# Mutating a nanobody against holo-[acyl-carrier-protein] synthase

The target was holo-[acyl-carrier-protein] synthase from Alphaproteobacteria: MIIGIGTDMTVTARIEASCQRLGNRFLDRIFTSAEQSESITRGSRRMDFLASRFAAKEAVWKAINADRQAVIALNEIEILPDPSGAPKVTLYGSALNVARAKGLKNWQIDISLSDESGLALAFVVFSAP

The starting nanobody, numbered sequentially along its chain, was: EVQLQASGGGLVQPGGSLRLSCAASGITFSIHEMSWYRQAPGKQREVVATILSTGVTIYQDSVEGRFTISRDMAKNTVYLQMNSLKPEDTAVYFCNAEVNSLRLINYWGQGTQVTVSS

Predicted starting complex, target first:
Amino acid sequence: MIIGIGTDMTVTARIEASCQRLGNRFLDRIFTSAEQSESITRGSRRMDFLASRFAAKEAVWKAINADRQAVIALNEIEILPDPSGAPKVTLYGSALNVARAKGLKNWQIDISLSDESGLALAFVVFSAP
Amino acid sequence: EVQLQASGGGLVQPGGSLRLSCAASGITFSIHEMSWYRQAPGKQREVVATILSTGVTIYQDSVEGRFTISRDMAKNTVYLQMNSLKPEDTAVYFCNAEVNSLRLINYWGQGTQVTVSS
Repeated sequence: MIIGIGTDMTVTARIEASCQRLGNRFLDRIFTSAEQSESITRGSRRMDFLASRFAAKEAVWKAINADRQAVIALNEIEILPDPSGAPKVTLYGSALNVARAKGLKNWQIDISLSDESGLALAFVVFSAP
Repeated sequence: EVQLQASGGGLVQPGGSLRLSCAASGITFSIHEMSWYRQAPGKQREVVATILSTGVTIYQDSVEGRFTISRDMAKNTVYLQMNSLKPEDTAVYFCNAEVNSLRLINYWGQGTQVTVSS
């Protein structure tokens, strides 16, 4: 059963500008240390990676928090590649608690990411049996 | 005709408080974020606080714990509560709205002067 869906688009230049203006304060408030470390391995594609994860976090936030009742930090929503390279969502803290409350024991988050020409797109399905 | 109306500046003693407000009107795209910037004489304009559409807030290190950014979604208004003000907080304060468009359009309010002096 689908409980919620979320989509978001983020222009890479927005993330670049945020990093210039806010520095590590932006990175630490939005991205986990693991995401930041992974972004460094992407070299010239670092900002594309961060924009992709920002869009993903926004999409997850919308999918699990459709009634907008919960306070969720974006660094509590982590998106990293699994061993196959596919994006895998891990929830922590308040984000995890929201998913458990709405999705019971067996909730699931599925995500698809796409990017083209400095635009990142994310689709999220939040579901339970 | 996008307009950002900033107000609430003034003269206060060190340790005092001020509350700035900025109302946005005429925006036809969704707002990504709203921010407060400040510019002291002879210095570059710097970001002080940002609030994202999700409610996430980000502060400059020198103001964290003393300043609070908040918003009223119904009024498209952002606030900056400034507590424990110091002489180094003296500046012209500007509000900014970044709209959700492919071109990343930013709108700026007129500045409001904040002066902290003993």

All structures and effects described here were computed by comparing predicted complexes, and none was measured.

Step 1. Thr54Ser/Ser101Phe changed two nanobody residues: Thr54 in CDR2, which rested against target Trp61, and Ser101 in CDR3, which grazed target Val11. The pair came out far behind the starting design in the prediction and was dropped. The nanobody could no longer be placed reliably on the target, and neither mutation could be singled out as the cause.

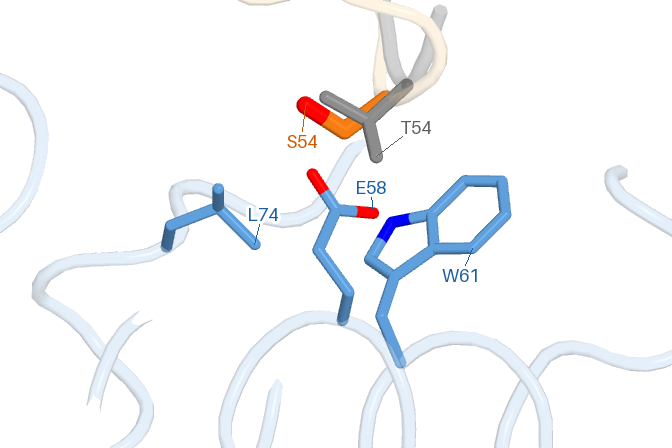
Thr54Ser, with the old side chain in gray, the new one in orange, and target Glu58, Trp61 and Leu74 in blue. Throughout, dashed lines are the polar contacts of just the one model drawn; the description keeps to bonds found in a majority of the models.

Step 2. Asn100Lys replaced a CDR3 residue that had no consistent partner on the target. It was predicted to boost binding and became the working design. The lysine formed a salt bridge with target Asp8 and a hydrogen bond to the backbone of Met9, while several contacts around target Arg14 rearranged. Its length and positive charge probably let it use an acidic site that asparagine could not.

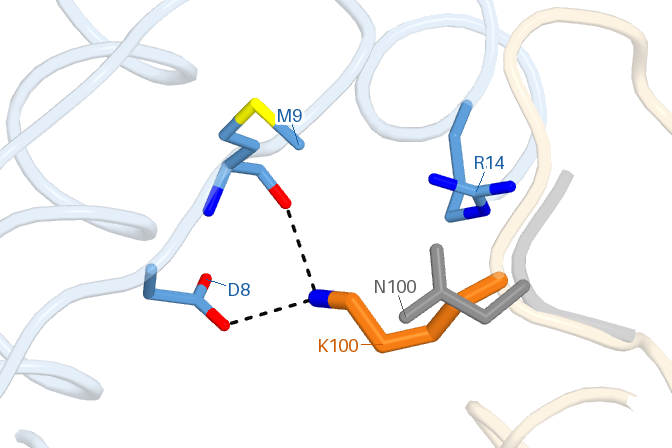
Asn100Lys with target Asp8, Met9 and Arg14.

Step 3. His32Ala/Lys100Asp altered that lysine along with His32 in CDR1, which lay against target Arg14 and Phe54. This variant was predicted to bind far worse and gave no dependable binding arrangement. Aspartate may have repelled target Asp8, and alanine may have given up useful packing, but the two effects were not separated.

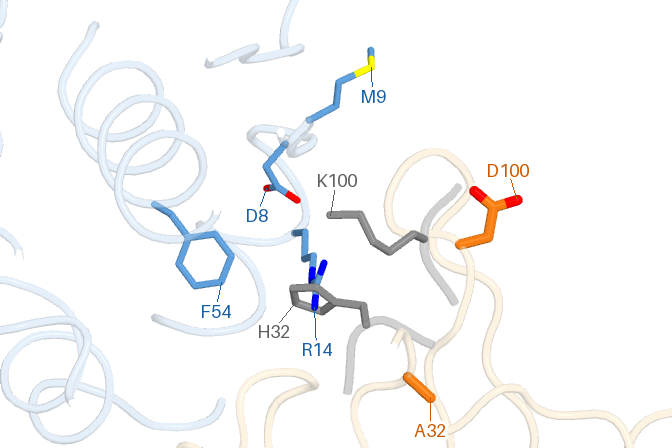
His32Ala/Lys100Asp with target Asp8, Met9, Arg14 and Phe54.

Step 4. His32Asp changed only the histidine beside target Arg14 and Phe54. It came out ahead in the prediction and was kept. Asp32 lost Phe54 but added a salt bridge to Arg14, and the nanobody's Glu33 regained a bridge to that same arginine. Surrounding the positive charge with acids apparently outweighed the loss of some CDR3 contacts with it.

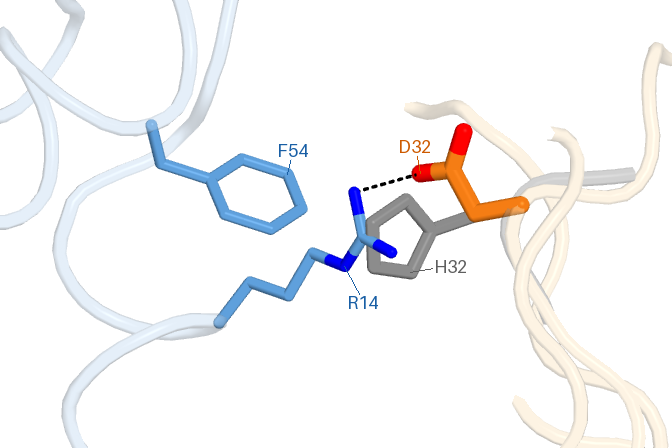
His32Asp beside target Arg14 and Phe54.

Step 5. Glu33Ala removed the CDR1 acid that paired with both Arg14 and Arg21 of the target. The mutation was predicted to diminish binding. Alanine only brushed Arg14, and small gains by the nanobody's Asp32 and Glu98 seemingly could not replace two salt bridges.

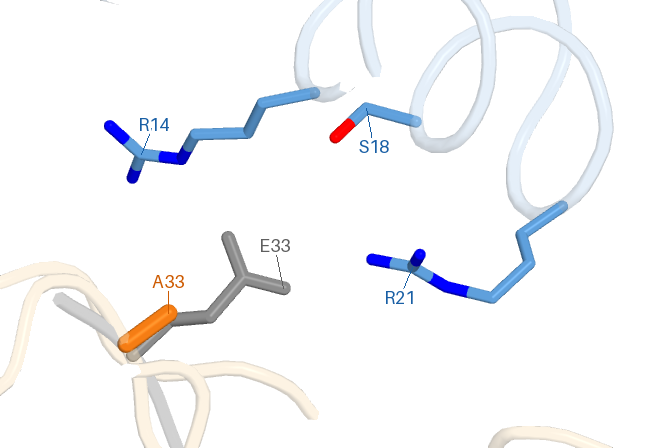
Glu33Ala with target Arg14, Ser18 and Arg21.

Step 6. Arg103Glu reversed the charge of a CDR3 residue with no lasting target contact. Predicted binding was essentially unchanged, so arginine stayed. Glutamate found no partner either, suggesting that extra negative charge did little unless it sat near a basic target residue.

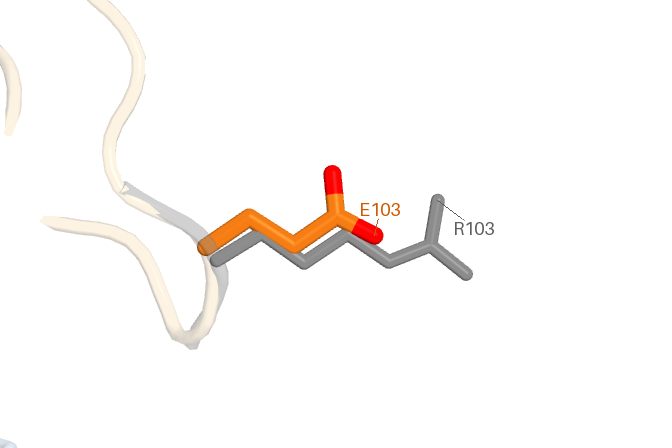
Arg103Glu, with no target residue near enough to be drawn.

Step 7. Phe29Arg/Thr50Val changed the nanobody's Phe29 in CDR1, which made no regular contact, and Thr50 in CDR2, which just reached target Leu22. The pair was predicted to bind better, and both mutations joined the working design. The new arginine still had no steady partner, Val50 lightly touched target Arg21 and Leu22, and the nanobody's Glu98 settled back against target Arg14. These small shifts did not explain the gain or show which mutation produced it.

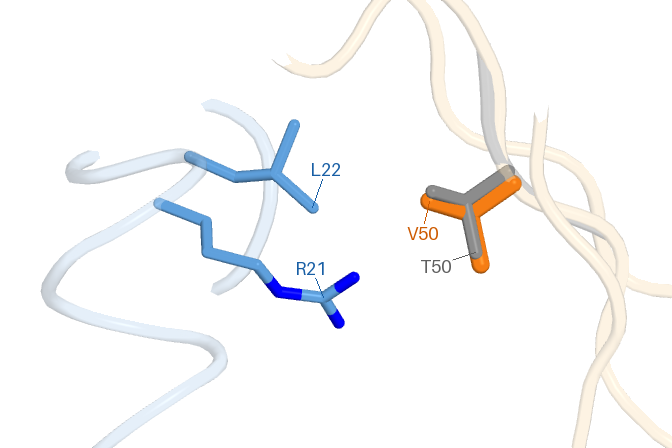
Thr50Val near target Arg21 and Leu22.

Step 8. Val56Phe enlarged a CDR2 side chain that sat against target Arg29 and Leu74. It came out behind in the prediction. The ring kept its contact with target Arg29 and reached Ile30 and Ala73, but left Leu74. That hydrophobic contact may have been worth more than the new ones.

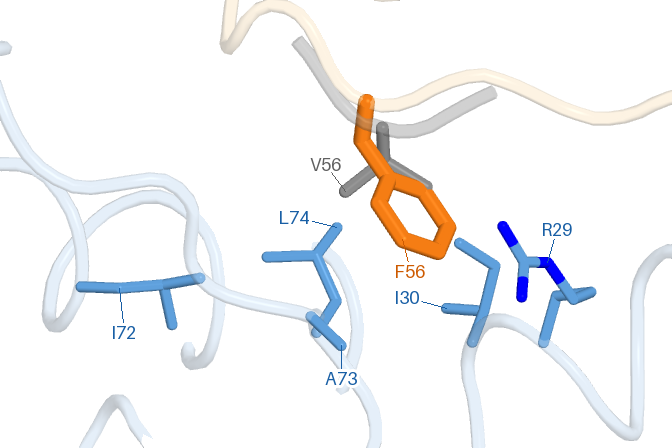
Val56Phe among target Arg29, Ile30, Ala73 and Leu74.

Step 9. Leu104Met swapped the CDR3 residue lying against target Ala13 and Arg14. The variant finished level with the working design in the prediction and was not adopted. Methionine touched the same two residues, as might be expected of a similarly sized nonpolar side chain.

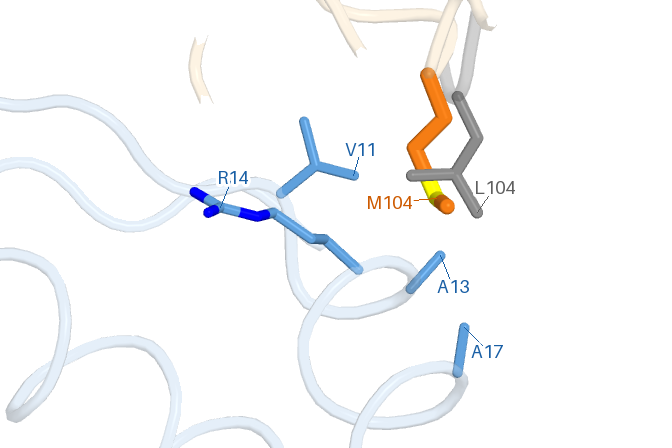
Leu104Met with target Val11, Ala13, Arg14 and Ala17.

Step 10. Glu98Tyr replaced a CDR3 acid that both leaned on target Arg14 and formed a salt bridge with it. The result was predicted to bind worse. Tyrosine preserved the packing but could not supply the charge, which was probably the more valuable part. The nanobody's Asp32 also ended up near the like-charged target Glu58.

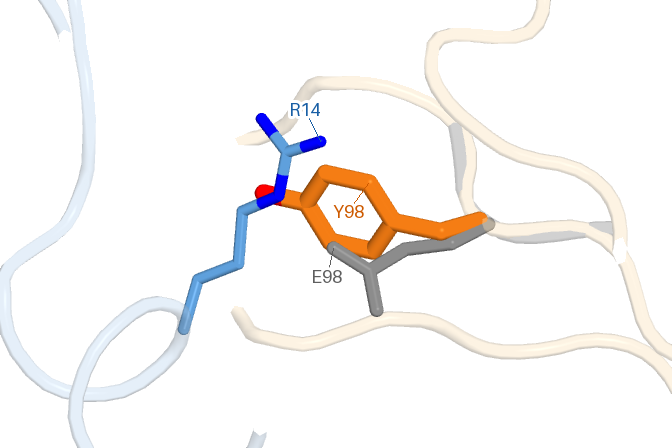
Glu98Tyr beside target Arg14.

Step 11. Leu52Ser/Thr54Ala shrank two CDR2 residues, which contacted target Phe54 and Trp61 respectively. Together they were predicted to diminish binding sharply. Ala54 still met Trp61, whereas Ser52 had no stable contact. Lost hydrophobic packing at position 52 was the likelier cause, although neither mutation was tested alone.

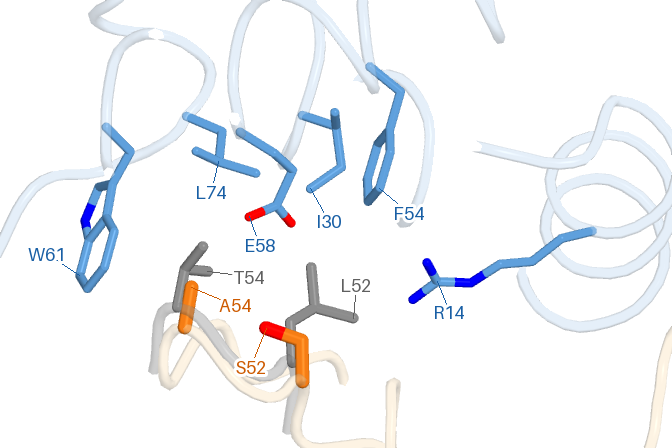
Leu52Ser/Thr54Ala with target residues including Phe54 and Trp61.

Step 12. Ser35Glu/Leu52Phe changed Ser35 in CDR1, which skimmed target Arg21, and the leucine resting on target Phe54. In the prediction, this pair came out behind. Yet Glu35 made a salt bridge with Arg21, and Phe52 touched both Phe26 and Phe54 of the target. The nanobody's Asp32 again sat near target Glu58, so the larger side chains may have shifted the fit unfavorably, but the contacts left the cause unclear.

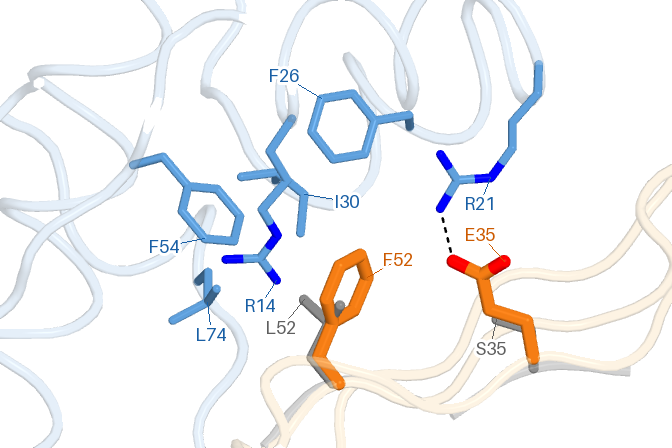
Ser35Glu/Leu52Phe with target residues including Arg21, Phe26 and Phe54.

Step 13. Thr57Asp put an acid at a CDR2 position whose backbone hydrogen-bonded to target Arg29. Predicted binding stayed about the same, and threonine was retained. Aspartate preserved that bond and added a salt bridge to the same arginine. The attraction may only have repaid the cost of drawing the charges out of water.

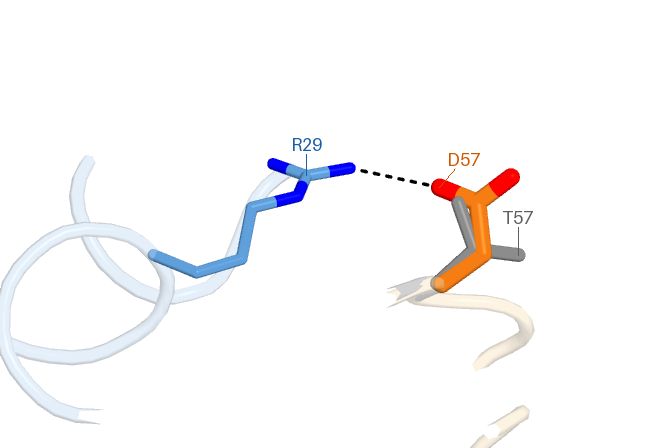
Thr57Asp beside target Arg29.

Step 14. Leu52Arg placed a positive charge where leucine met target Phe54. It was predicted to bind much worse. Arginine still touched Phe54 and formed a salt bridge with target Glu58, but the nanobody's Asp32 lost its packing on target Arg14 and lay close to Glu58. The charge probably suited this largely hydrophobic spot poorly and disturbed the neighboring contacts.

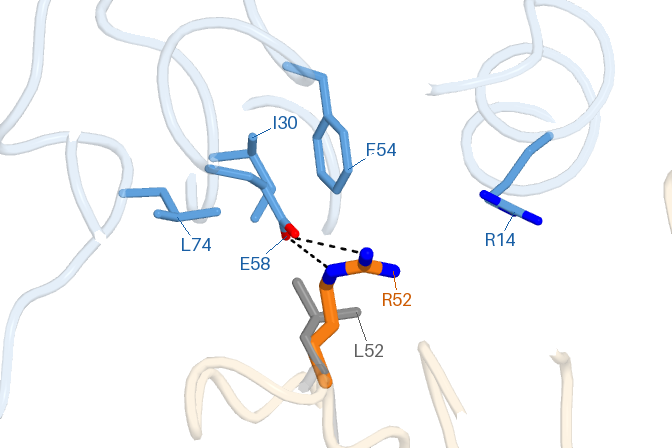
Leu52Arg with target residues including Arg14, Phe54 and Glu58.

Step 15. Val56Trp returned to the valine that contacted target Arg29 and Leu74. The prediction showed no real difference, so valine remained. Tryptophan held both contacts, reached target Ala73 and hydrogen-bonded to the backbone of target Arg29. Since this larger ring was tolerated, bulk alone was unlikely to explain step 8, and keeping Leu74 fitted both results better.

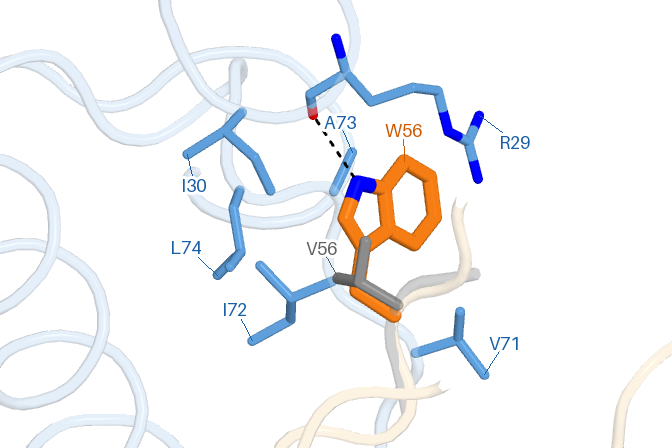
Val56Trp with target residues including Arg29, Ala73 and Leu74.

Step 16. Asp32Gly removed the CDR1 side chain that lay against target Arg14 and paired with its charge. The variant fell far behind in the prediction. Glycine scarcely reached Arg14, while the nanobody's Lys100 lost its hydrogen bond to target Met9 and sat near the positive target Lys62. Losing the acid, perhaps along with added loop flexibility, seemed to unsettle more than one contact.

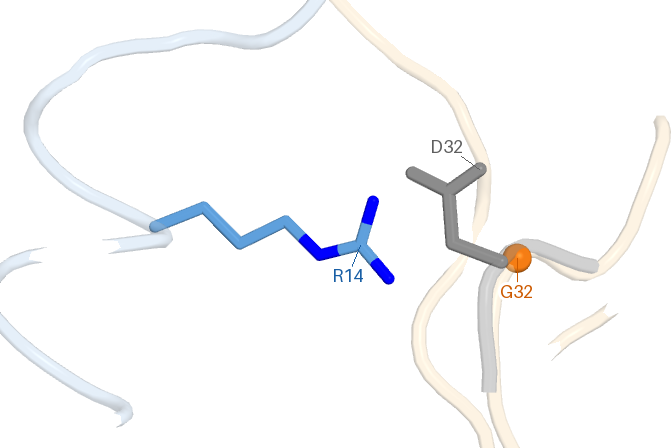
Asp32Gly beside target Arg14.

Step 17. Leu52Met exchanged the leucine on target Phe54 for a more flexible nonpolar residue. It was predicted to bind about equally well and was not carried forward. Methionine touched target Phe26 and Ile30 as well as Phe54, suggesting that either side chain satisfied this hydrophobic patch.

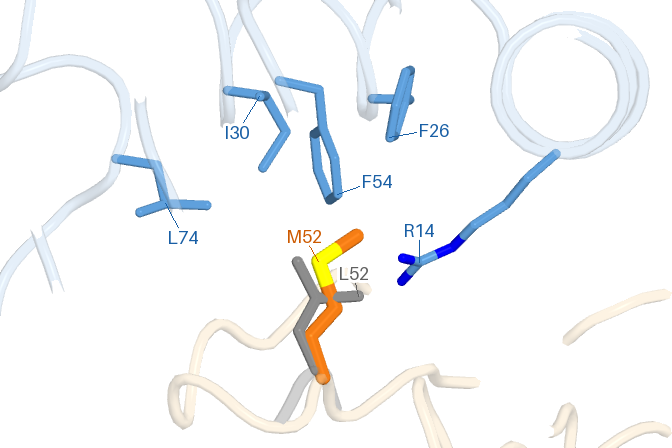
Leu52Met with target residues including Phe26, Ile30 and Phe54.

The best design overall was the one reached in step 7, carrying Phe29Arg/His32Asp/Thr50Val/Asn100Lys. It had a confidently modelled interface and was predicted to bind far better than the starting nanobody.

Its sequence was: EVQLQASGGGLVQPGGSLRLSCAASGITRSIDEMSWYRQAPGKQREVVAVILSTGVTIYQDSVEGRFTISRDMAKNTVYLQMNSLKPEDTAVYFCNAEVKSLRLINYWGQGTQVTVSS

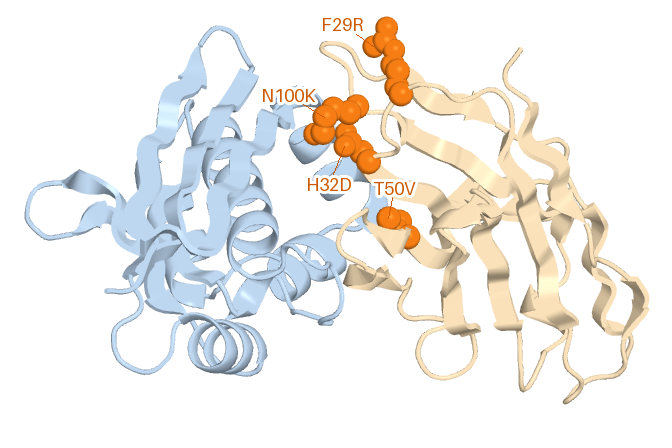
The final complex, with the target in pale blue, the nanobody in pale orange and its mutated side chains as orange spheres.

Against this target, the predictions favored precisely placed charges. The nanobody's Asp32, Glu33 and Glu98 surrounded target Arg14, with Glu33 also reaching Arg21, and each neutral replacement tried weakened predicted binding. Position 100 favored the opposite charge, a lysine reaching target Asp8 and the Met9 backbone.

In CDR2, the predictions favored leucine or methionine at position 52 against target Phe54, and a hydrophobic residue at 56 that stayed in touch with target Leu74. The nanobody's Thr54 covered target Trp61 and its Ile58 lay against target Leu22, Arg25, Phe26 and Arg29, but the former was never changed alone and the latter never at all. Phe29Arg/Thr50Val was supported only as a pair.

The changes to avoid, in these predictions, were stripping acids from around target Arg14, putting arginine at nanobody position 52 and, less certainly, serine at 52 or an acid at 100. Extra contacts were no guarantee of progress: variants with new salt bridges from positions 35, 52 and 57 all failed to come out ahead.